# Mutating a helical minibinder against a bacterial AAA family ATPase

The binder covers a mixed surface on a bacterial AAA family ATPase: an aromatic loop, a polar stretch with neighbouring aspartates, and a helix bearing both hydrophobic and charged side chains. The 63-residue binder lays its first helix across this site, with its second helix alongside.

Target sequence: MEREGWLLQGRIVILTGPPGTGKTTVAAMVAQRSSLCCSAHMHTDDFYHYLVKGAIPPHLPESQAQNQVVMEAMAQAASRLAQAGYDVVVDGIVGPWFLGPWQAAADKGLAVHYMVLRASKAETERRALHRAKLDPERNLELVETMWAQFCGLGPYEGNVIDTTDQSPEETACTVLERLAARNHLL

Starting binder: QDEDNNDKKYSLQFRLSAAMQYYEYYIRRADDDDDDDDDDEDIEELFEEFYEFFKKAKKAMKQ

The two are predicted to dock like this:
Amino acid sequence: MEREGWLLQGRIVILTGPPGTGKTTVAAMVAQRSSLCCSAHMHTDDFYHYLVKGAIPPHLPESQAQNQVVMEAMAQAASRLAQAGYDVVVDGIVGPWFLGPWQAAADKGLAVHYMVLRASKAETERRALHRAKLDPERNLELVETMWAQFCGLGPYEGNVIDTTDQSPEETACTVLERLAARNHLL
Amino acid sequence: QDEDNNDKKYSLQFRLSAAMQYYEYYIRRADDDDDDDDDDEDIEELFEEFYEFFKKAKKAMKQ
Repeated sequence: MEREGWLLQGRIVILTGPPGTGKTTVAAMVAQRSSLCCSAHMHTDDFYHYLVKGAIPPHLPESQAQNQVVMEAMAQAASRLAQAGYDVVVDGIVGPWFLGPWQAAADKGLAVHYMVLRASKAETERRALHRAKLDPERNLELVETMWAQFCGLGPYEGNVIDTTDQSPEETACTVLERLAARNHLL
Repeated sequence: QDEDNNDKKYSLQFRLSAAMQYYEYYIRRADDDDDDDDDDEDIEELFEEFYEFFKKAKKAMKQ
């Protein structure tokens, strides 16, 4: 049992990208089709909403320490599940500027895969318009801005999966292939 | 001078991304819940506050 426990370590799979890239749909498929015995689908946006007393709106300058703690909590939660043998698919906005806590998990020996889903600007905007329920024009402007933040990723540009001409199924297959090949470990 | 602006730009990227994640939570839940019309008013107020910040952040990061 102790020897087998050493061989049962899971992994962390970060699937990120701008809004409107199909991250959540693809993440659900990847988690369901995991090659591991157990998997989890973690939404990073949930973590900001666990805070109650003393919560600071995350756009305010005063929130910087809070937002750092929240991202660290996400990485620790994912790490604990991975240590127990889970394939932890982390779905959310995790640009390179947020990688510190995840790199720390990788430095401790966990397999942490980092992949960025990105479509063309035009396709991202088209998808966002078809799904928005509230204030579509302003939401589109936000999506465009976030899309731009995921451009020019320097050393992580090779981690991008271009989803412009892919269905969610095709994208999930690409993700699973890159996981098996260990192409995008931190 | 430019080095100080780079530190401010990095802080803005963090806050913009965190705020966008916070807002995405409500968008995702609005798709799942058809009985929560009260959420629309809360989302609208949150969106207005975030949108004003977003305009300032976009302008600052552009330069």

All structures and binding effects here come from computation, not measurement. Each mutant is built on and compared with the baseline, the best design so far.

## 1. A19Y/Y25N/E49Y

A19Y/Y25N/E49Y comes out behind the starting design in the prediction. Binder Ala19 and Glu49 originally lie against target His59, while binder Tyr25 covers target Asp45, Asp46 and His49. The mutant has no reliable placement, so crowding by the new tyrosines and loss of ring packing at position 25 are only possible explanations.

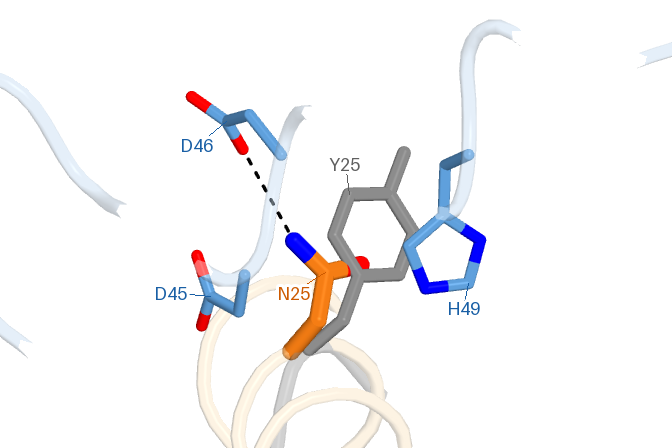
Y25N beside target Asp45, Asp46 and His49, with the old side chain gray, the new one orange and target residues blue. Each close-up shows one of several predicted models, with close polar atoms joined by dashes; some don't hold up in repeat predictions, and the text doesn't count them.

## 2. L16M/S17N/Y22E

L16M/S17N/Y22E is predicted to be advantageous and becomes the baseline. Binder Ser17 hydrogen-bonds to target Trp97, whereas the longer Asn17 reaches the backbone of target Ile93 and Gly95. An amide can both donate and accept hydrogen bonds, which plausibly suits this loop. Binder position 16 shifts from target Met146 to Gln149, and binder Glu22 hydrogen-bonds to target His49 through its side chain, where tyrosine uses its backbone. No single mutation can be credited.

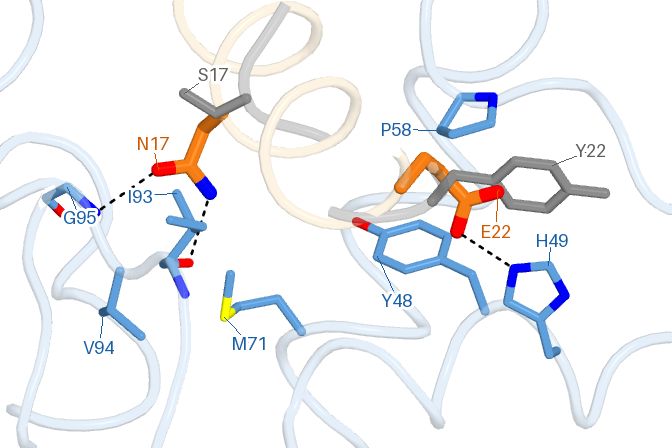
S17N and Y22E with target His49, Pro58, Ile93 and Gly95.

## 3. F14Q/Q21N/F47L

F14Q/Q21N/F47L is predicted to be tolerated, and the baseline stays. Binder Gln14 trades ring packing against target Asn67, Gln68 and Met71 for hydrogen bonds to Gln64 and the Trp97 backbone. Binder Asn21 adds bonds to the backbone of target Asp45 and Ile93, while position 47 exchanges target Lys133 for Leu142. Binder Gln13 loses its bond to target Gln149, so gains and losses may cancel.

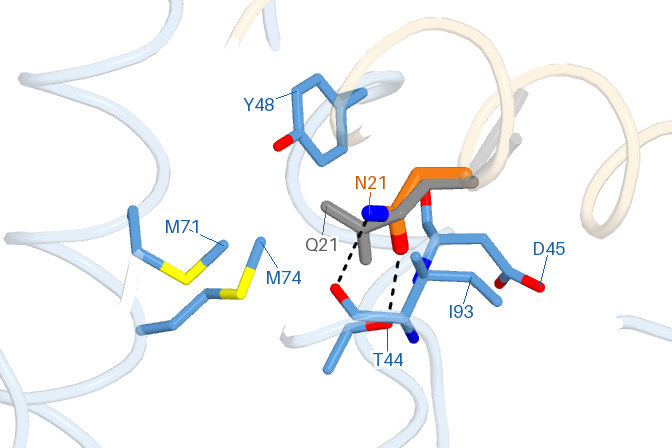
Q21N among target Thr44, Asp45, Tyr48 and Ile93.

## 4. E24Q/L46S/E48D

E24Q/L46S/E48D is predicted to bind much more weakly. Neutralising binder Glu24 removes a like charge near target Asp45 but reduces the salt bridge with target Lys23 to a hydrogen bond. The shorter binder Asp48 still pairs with target Arg138 but no longer reaches Leu134. Binder position 46 makes no lasting target contact, so any cost of serine there may lie in the binder's own fold.

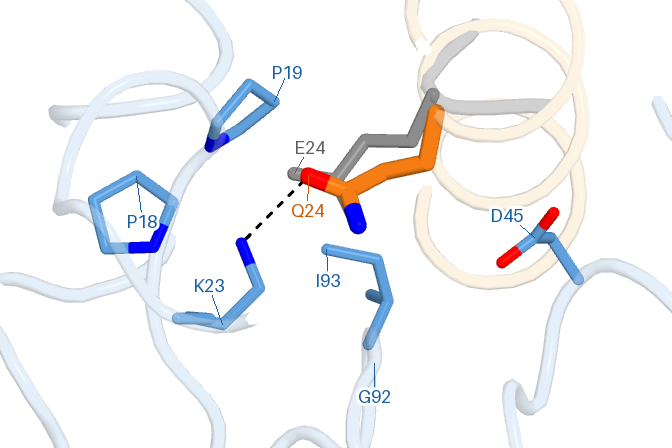
E24Q near target Pro19, Lys23, Asp45 and Ile93.

## 5. R15I/I43Y/E49N

With R15I/I43Y/E49N, the design falls behind in the prediction. Binder Ile15 still rests on target His59 and Pro61, but its hydrocarbon side chain cannot replace arginine's hydrogen bond to the His59 backbone. In the binder's second helix, Tyr43 gives up packing against target Lys133, and Asn49 loses a marginal contact with His59. A looser hold on these target loops may explain the decline.

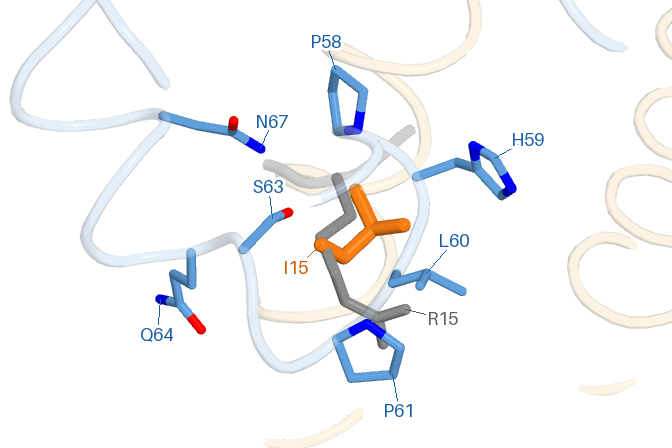
R15I alongside target His59, Leu60 and Pro61.

## 6. M20F/Y25E/L46Q/F53H

M20F/Y25E/L46Q/F53H is predicted to be severely damaging, and no dependable binding geometry emerges. In the baseline, binder Met20 nestles among target Ile93, Met146, Gln149 and Phe150, where a rigid ring may fit poorly. Binder Glu25 would bring negative charge toward target Asp45. The other mutations make the second helix more polar, replacing Leu46 and the Phe53 that rests on target His59.

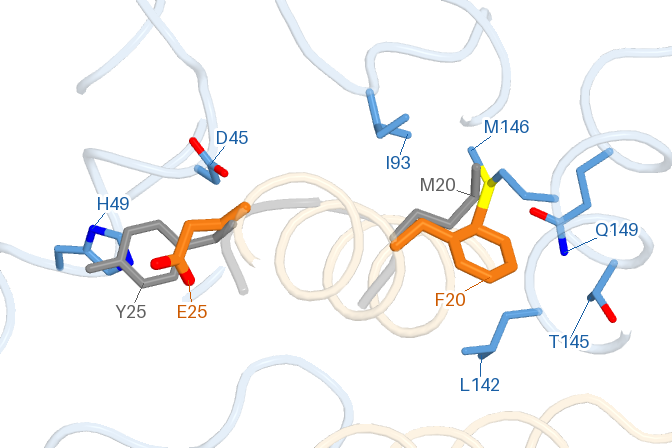
M20F and Y25E with target Asp45, His49, Ile93 and Met146.

## 7. E24D/Y25R/E44Y/K55I

E24D/Y25R/E44Y/K55I comes out far behind in the prediction. Binder Asp24 keeps the salt bridge to target Lys23 but lies near Asp91 as well as Asp45, possibly increasing repulsion. Binder Arg25 gains salt bridges with target Asp45 and Asp46, binder Ile55 meets target Glu141, and binder Tyr44 only grazes the surface. Binder Gln13 and Tyr26 lose contacts, but these changes do not fully explain so large a drop.

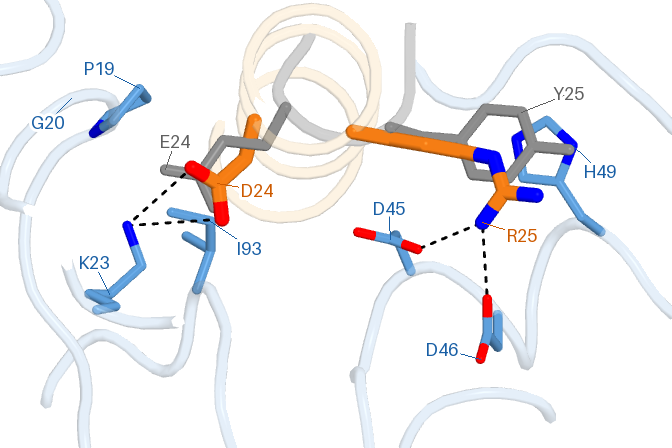
E24D and Y25R with target Lys23, Asp45, Asp46 and His49.

## 8. A19L/Q21D/E48S

For A19L/Q21D/E48S, the prediction is weaker binding. Binder Asp21 retains the hydrogen bond to target Thr44 but places a carboxylate beside Asp45. Binder Ser48 offers target Arg138 a hydrogen bond in place of a salt bridge. These electrostatic costs may outweigh the fuller packing of binder Leu19 against target His59.

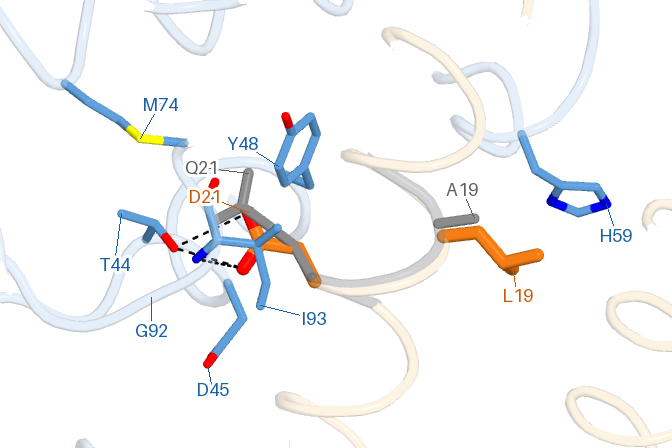
Q21D and A19L with target Thr44, Asp45, His59 and Ile93.

## 9. Y23D/E48K/F53L

Y23D/E48K/F53L is predicted to be very damaging, leaving the binder's position uncertain. The baseline suggests why: binder Tyr23 sits against target Pro19, Leu142 and Met146, a hydrophobic patch ill-suited to aspartate. Binder Lys48 would face target Arg138 with a like charge, and binder Leu53 removes a ring from beside target His59.

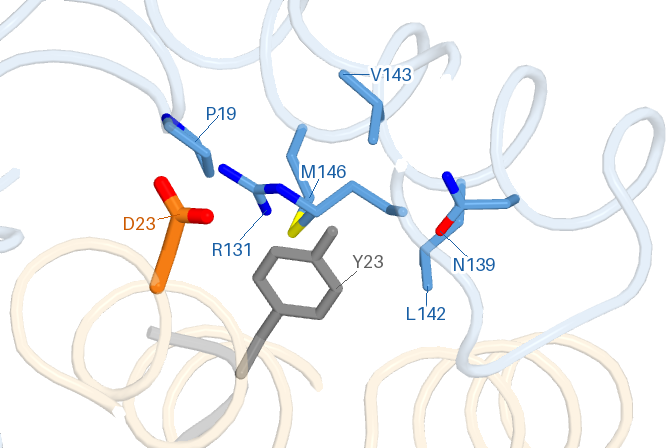
Y23D laid onto the baseline's pose, near target Pro19, Leu142 and Met146.

## 10. S11T/M16P/Q21N

S11T/M16P/Q21N lands far behind in the prediction, without a trustworthy bound arrangement. Binder Met16, which contacts target Gln149, lies within the first helix, where proline would interrupt backbone hydrogen bonding. That is the likeliest cause, since Q21N also occurs in tolerated mutant 3. Threonine might additionally disturb the bond from binder Ser11 to target Gln64.

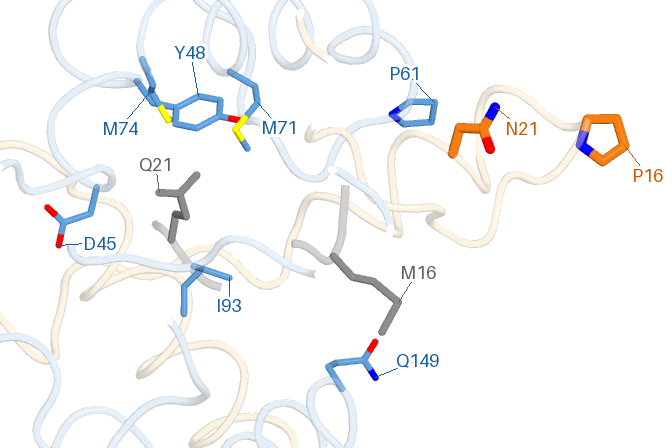
Q21N and M16P laid onto the baseline's pose, with target Asp45, Tyr48, Ile93 and Gln149.

## 11. M20F/Y23F/Y26S/E49L

M20F/Y23F/Y26S/E49L is predicted to bind far more weakly, and its contacts cannot be assigned reliably. Binder Met20 and Tyr23 both touch target Met146 in the baseline, so that patch is altered from two sides. Binder Ser26 removes a ring from target His49, while binder Leu49 changes a peripheral contact. M20F recurs from mutant 6, making it suspect without isolating it.

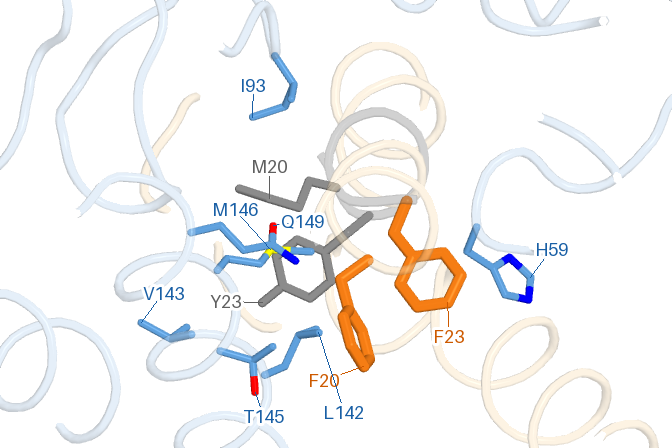
Y23F and M20F near target Ile93, Leu142, Met146 and Gln149.

## 12. A18R/R28Y/E48A

A18R/R28Y/E48A is strongly damaging in the prediction and yields no convincing complex. Binder Ala18 fits against target Tyr48 and Pro58, where arginine probably lacks room. The other mutations remove the charges behind the salt bridges from binder Arg28 to target Asp45 and Asp46, and from binder Glu48 to target Arg138.

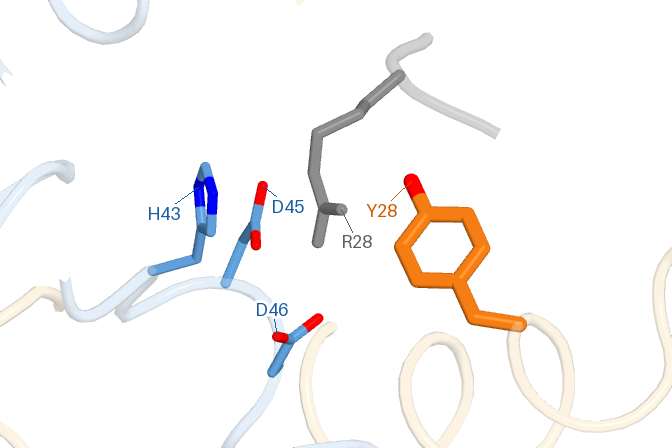
R28Y laid onto the baseline's pose, beside target His43, Asp45 and Asp46.

## 13. Y10L/Q13K/Y51L

Y10L/Q13K/Y51L comes out ahead in the prediction and is carried forward. Binder Lys13 keeps the hydrogen bond to target Gln149 and adds one from its backbone to Trp97. Binder Phe14 and Asn17 also engage that tryptophan, and Leu10 brushes it. Binder Leu51 loses tyrosine's bond to target Glu141 but gains hydrophobic contact with Leu142. Better seating around target Trp97 and Leu142 may underlie the joint gain.

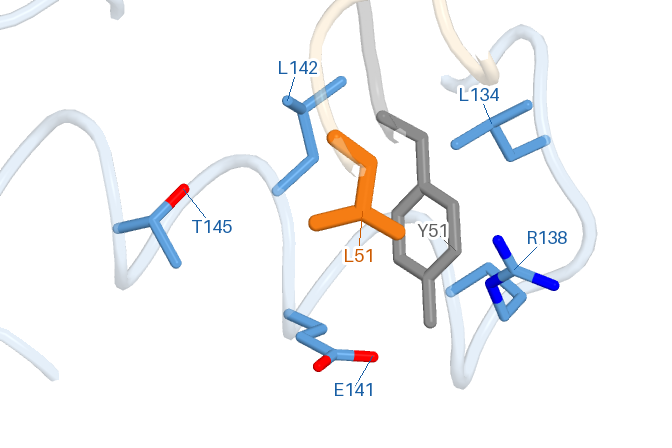
Y51L against target Arg138, Glu141 and Leu142.

## 14. F14Q/Q21N/I27M/K58I

F14Q/Q21N/I27M/K58I is predicted to bind more tightly and becomes the baseline. Binder Gln14 preserves packing against target Trp97 and Phe98 while bonding to the Trp97 backbone. Binder Asn21 keeps its bond to target Thr44 and adds bonds to the Asp45 and Ile93 backbone. Binder Met27 stays on target Arg131, and binder Ile58 skims target Thr145 and Gln149.

F14Q/Q21N brings no net gain in mutant 3. The difference may reflect the accompanying mutations, or the fact that binder Phe14 now has less packing to surrender.

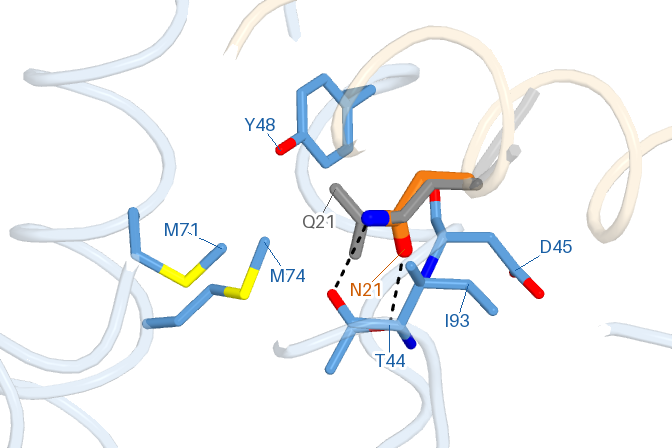
Q21N with target Thr44, Asp45, Tyr48 and Ile93.

## 15. S11E/D32E/D35G

S11E/D32E/D35G comes out level in the prediction and is not kept. Binder Glu11 leans on target Gln64 without serine's hydrogen bond, suggesting that this bond is dispensable. Binder positions 32 and 35, at the end of the first helix and in the following loop, have no persistent target contact before or after.

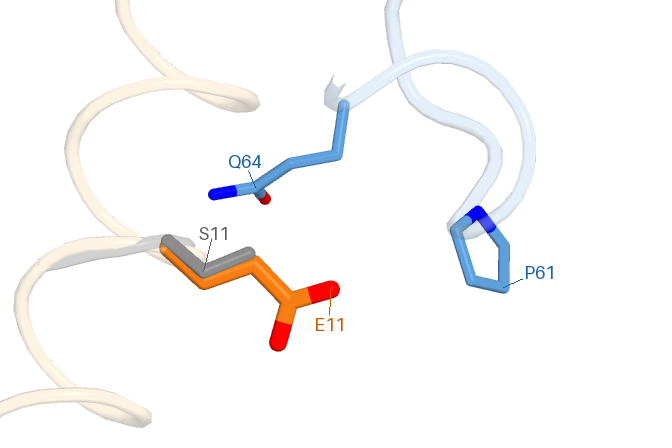
S11E beside target Pro61 and Gln64.

## 16. D7K/D33S/F47L

D7K/D33S/F47L is predicted to be tolerated, leaving the baseline unchanged. The smaller binder Leu47 holds target Leu134 but releases Lys133 and Leu142. A new hydrogen bond from binder Tyr23 to target Asn139 may compensate. Binder Lys7 stays off the interface, and binder Ser33 only brushes target Lys133.

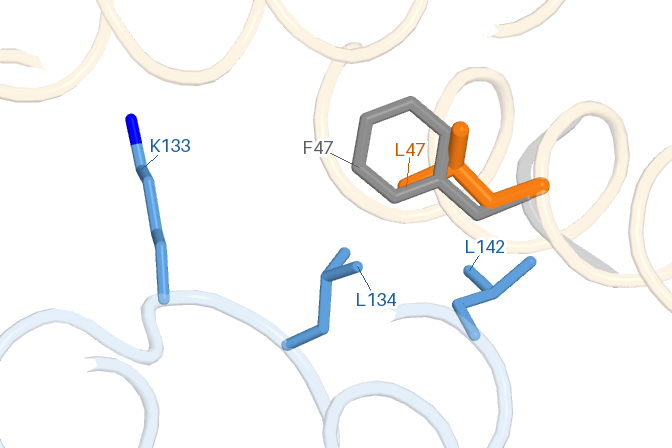
F47L near target Lys133, Leu134 and Leu142.

## 17. K13R/Y26V/F50L

With K13R/Y26V/F50L, predicted binding is about the same, and the baseline stands. Binder Arg13 meets target Trp97 as lysine does, but bonds to the backbone of Gln149. Binder Val26 loses contact with target His49, and binder Leu50 only lightly touches target His59 and Leu142. Neither ring appears essential, although new contacts from binder Tyr23 and Phe47 may offset their loss.

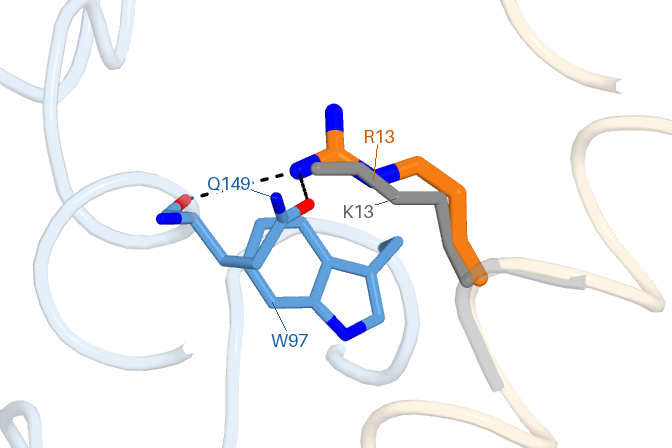
K13R with target Trp97 and Gln149.

## The final design

Mutant 14 is the overall best, far ahead of the start in the prediction and with a confidently modelled interface. It carries Y10L/Q13K/F14Q/L16M/S17N/Q21N/Y22E/I27M/Y51L/K58I.

Final binder: QDEDNNDKKLSLKQRMNAAMNEYEYYMRRADDDDDDDDDDEDIEELFEEFLEFFKKAIKAMKQ

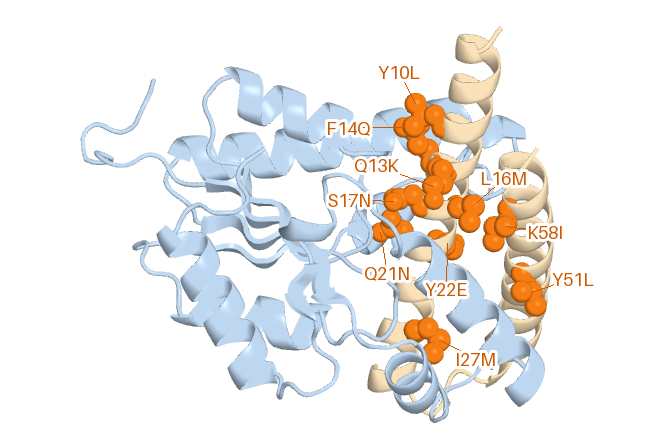
The final complex, with the target pale blue, the binder pale orange and side chains that differ from the start as orange spheres.

## What this target wants from a binder

Because mutations come in groups, preferences at single positions are inferences. The predictions favor an unbroken first helix with neutral amides at binder positions 14, 17 and 21, bonding to the target backbone at Trp97, Gly95, Ile93 and Asp45. Lysine or arginine suits position 13, between target Trp97 and Gln149. Binder Arg15 bonds to the target's His59 loop, and binder Glu22 to target His49.

For packing, they favor a small Ala18, a flexible Met20 and tyrosines at 23 and 25 on the binder, with its Leu51 against target Leu142. The favored charges pair binder Glu24 with target Lys23, binder Arg28 with target Asp45 and Asp46, and binder Glu48 with target Arg138. Binder positions 11, 47 and 50 appear more forgiving.

The predictions disfavor designs with proline within the first helix, bulk at 18, phenylalanine at 20, acids at 21, 23 or 25, or replacements for the glutamates at 24 and 48, even by aspartate.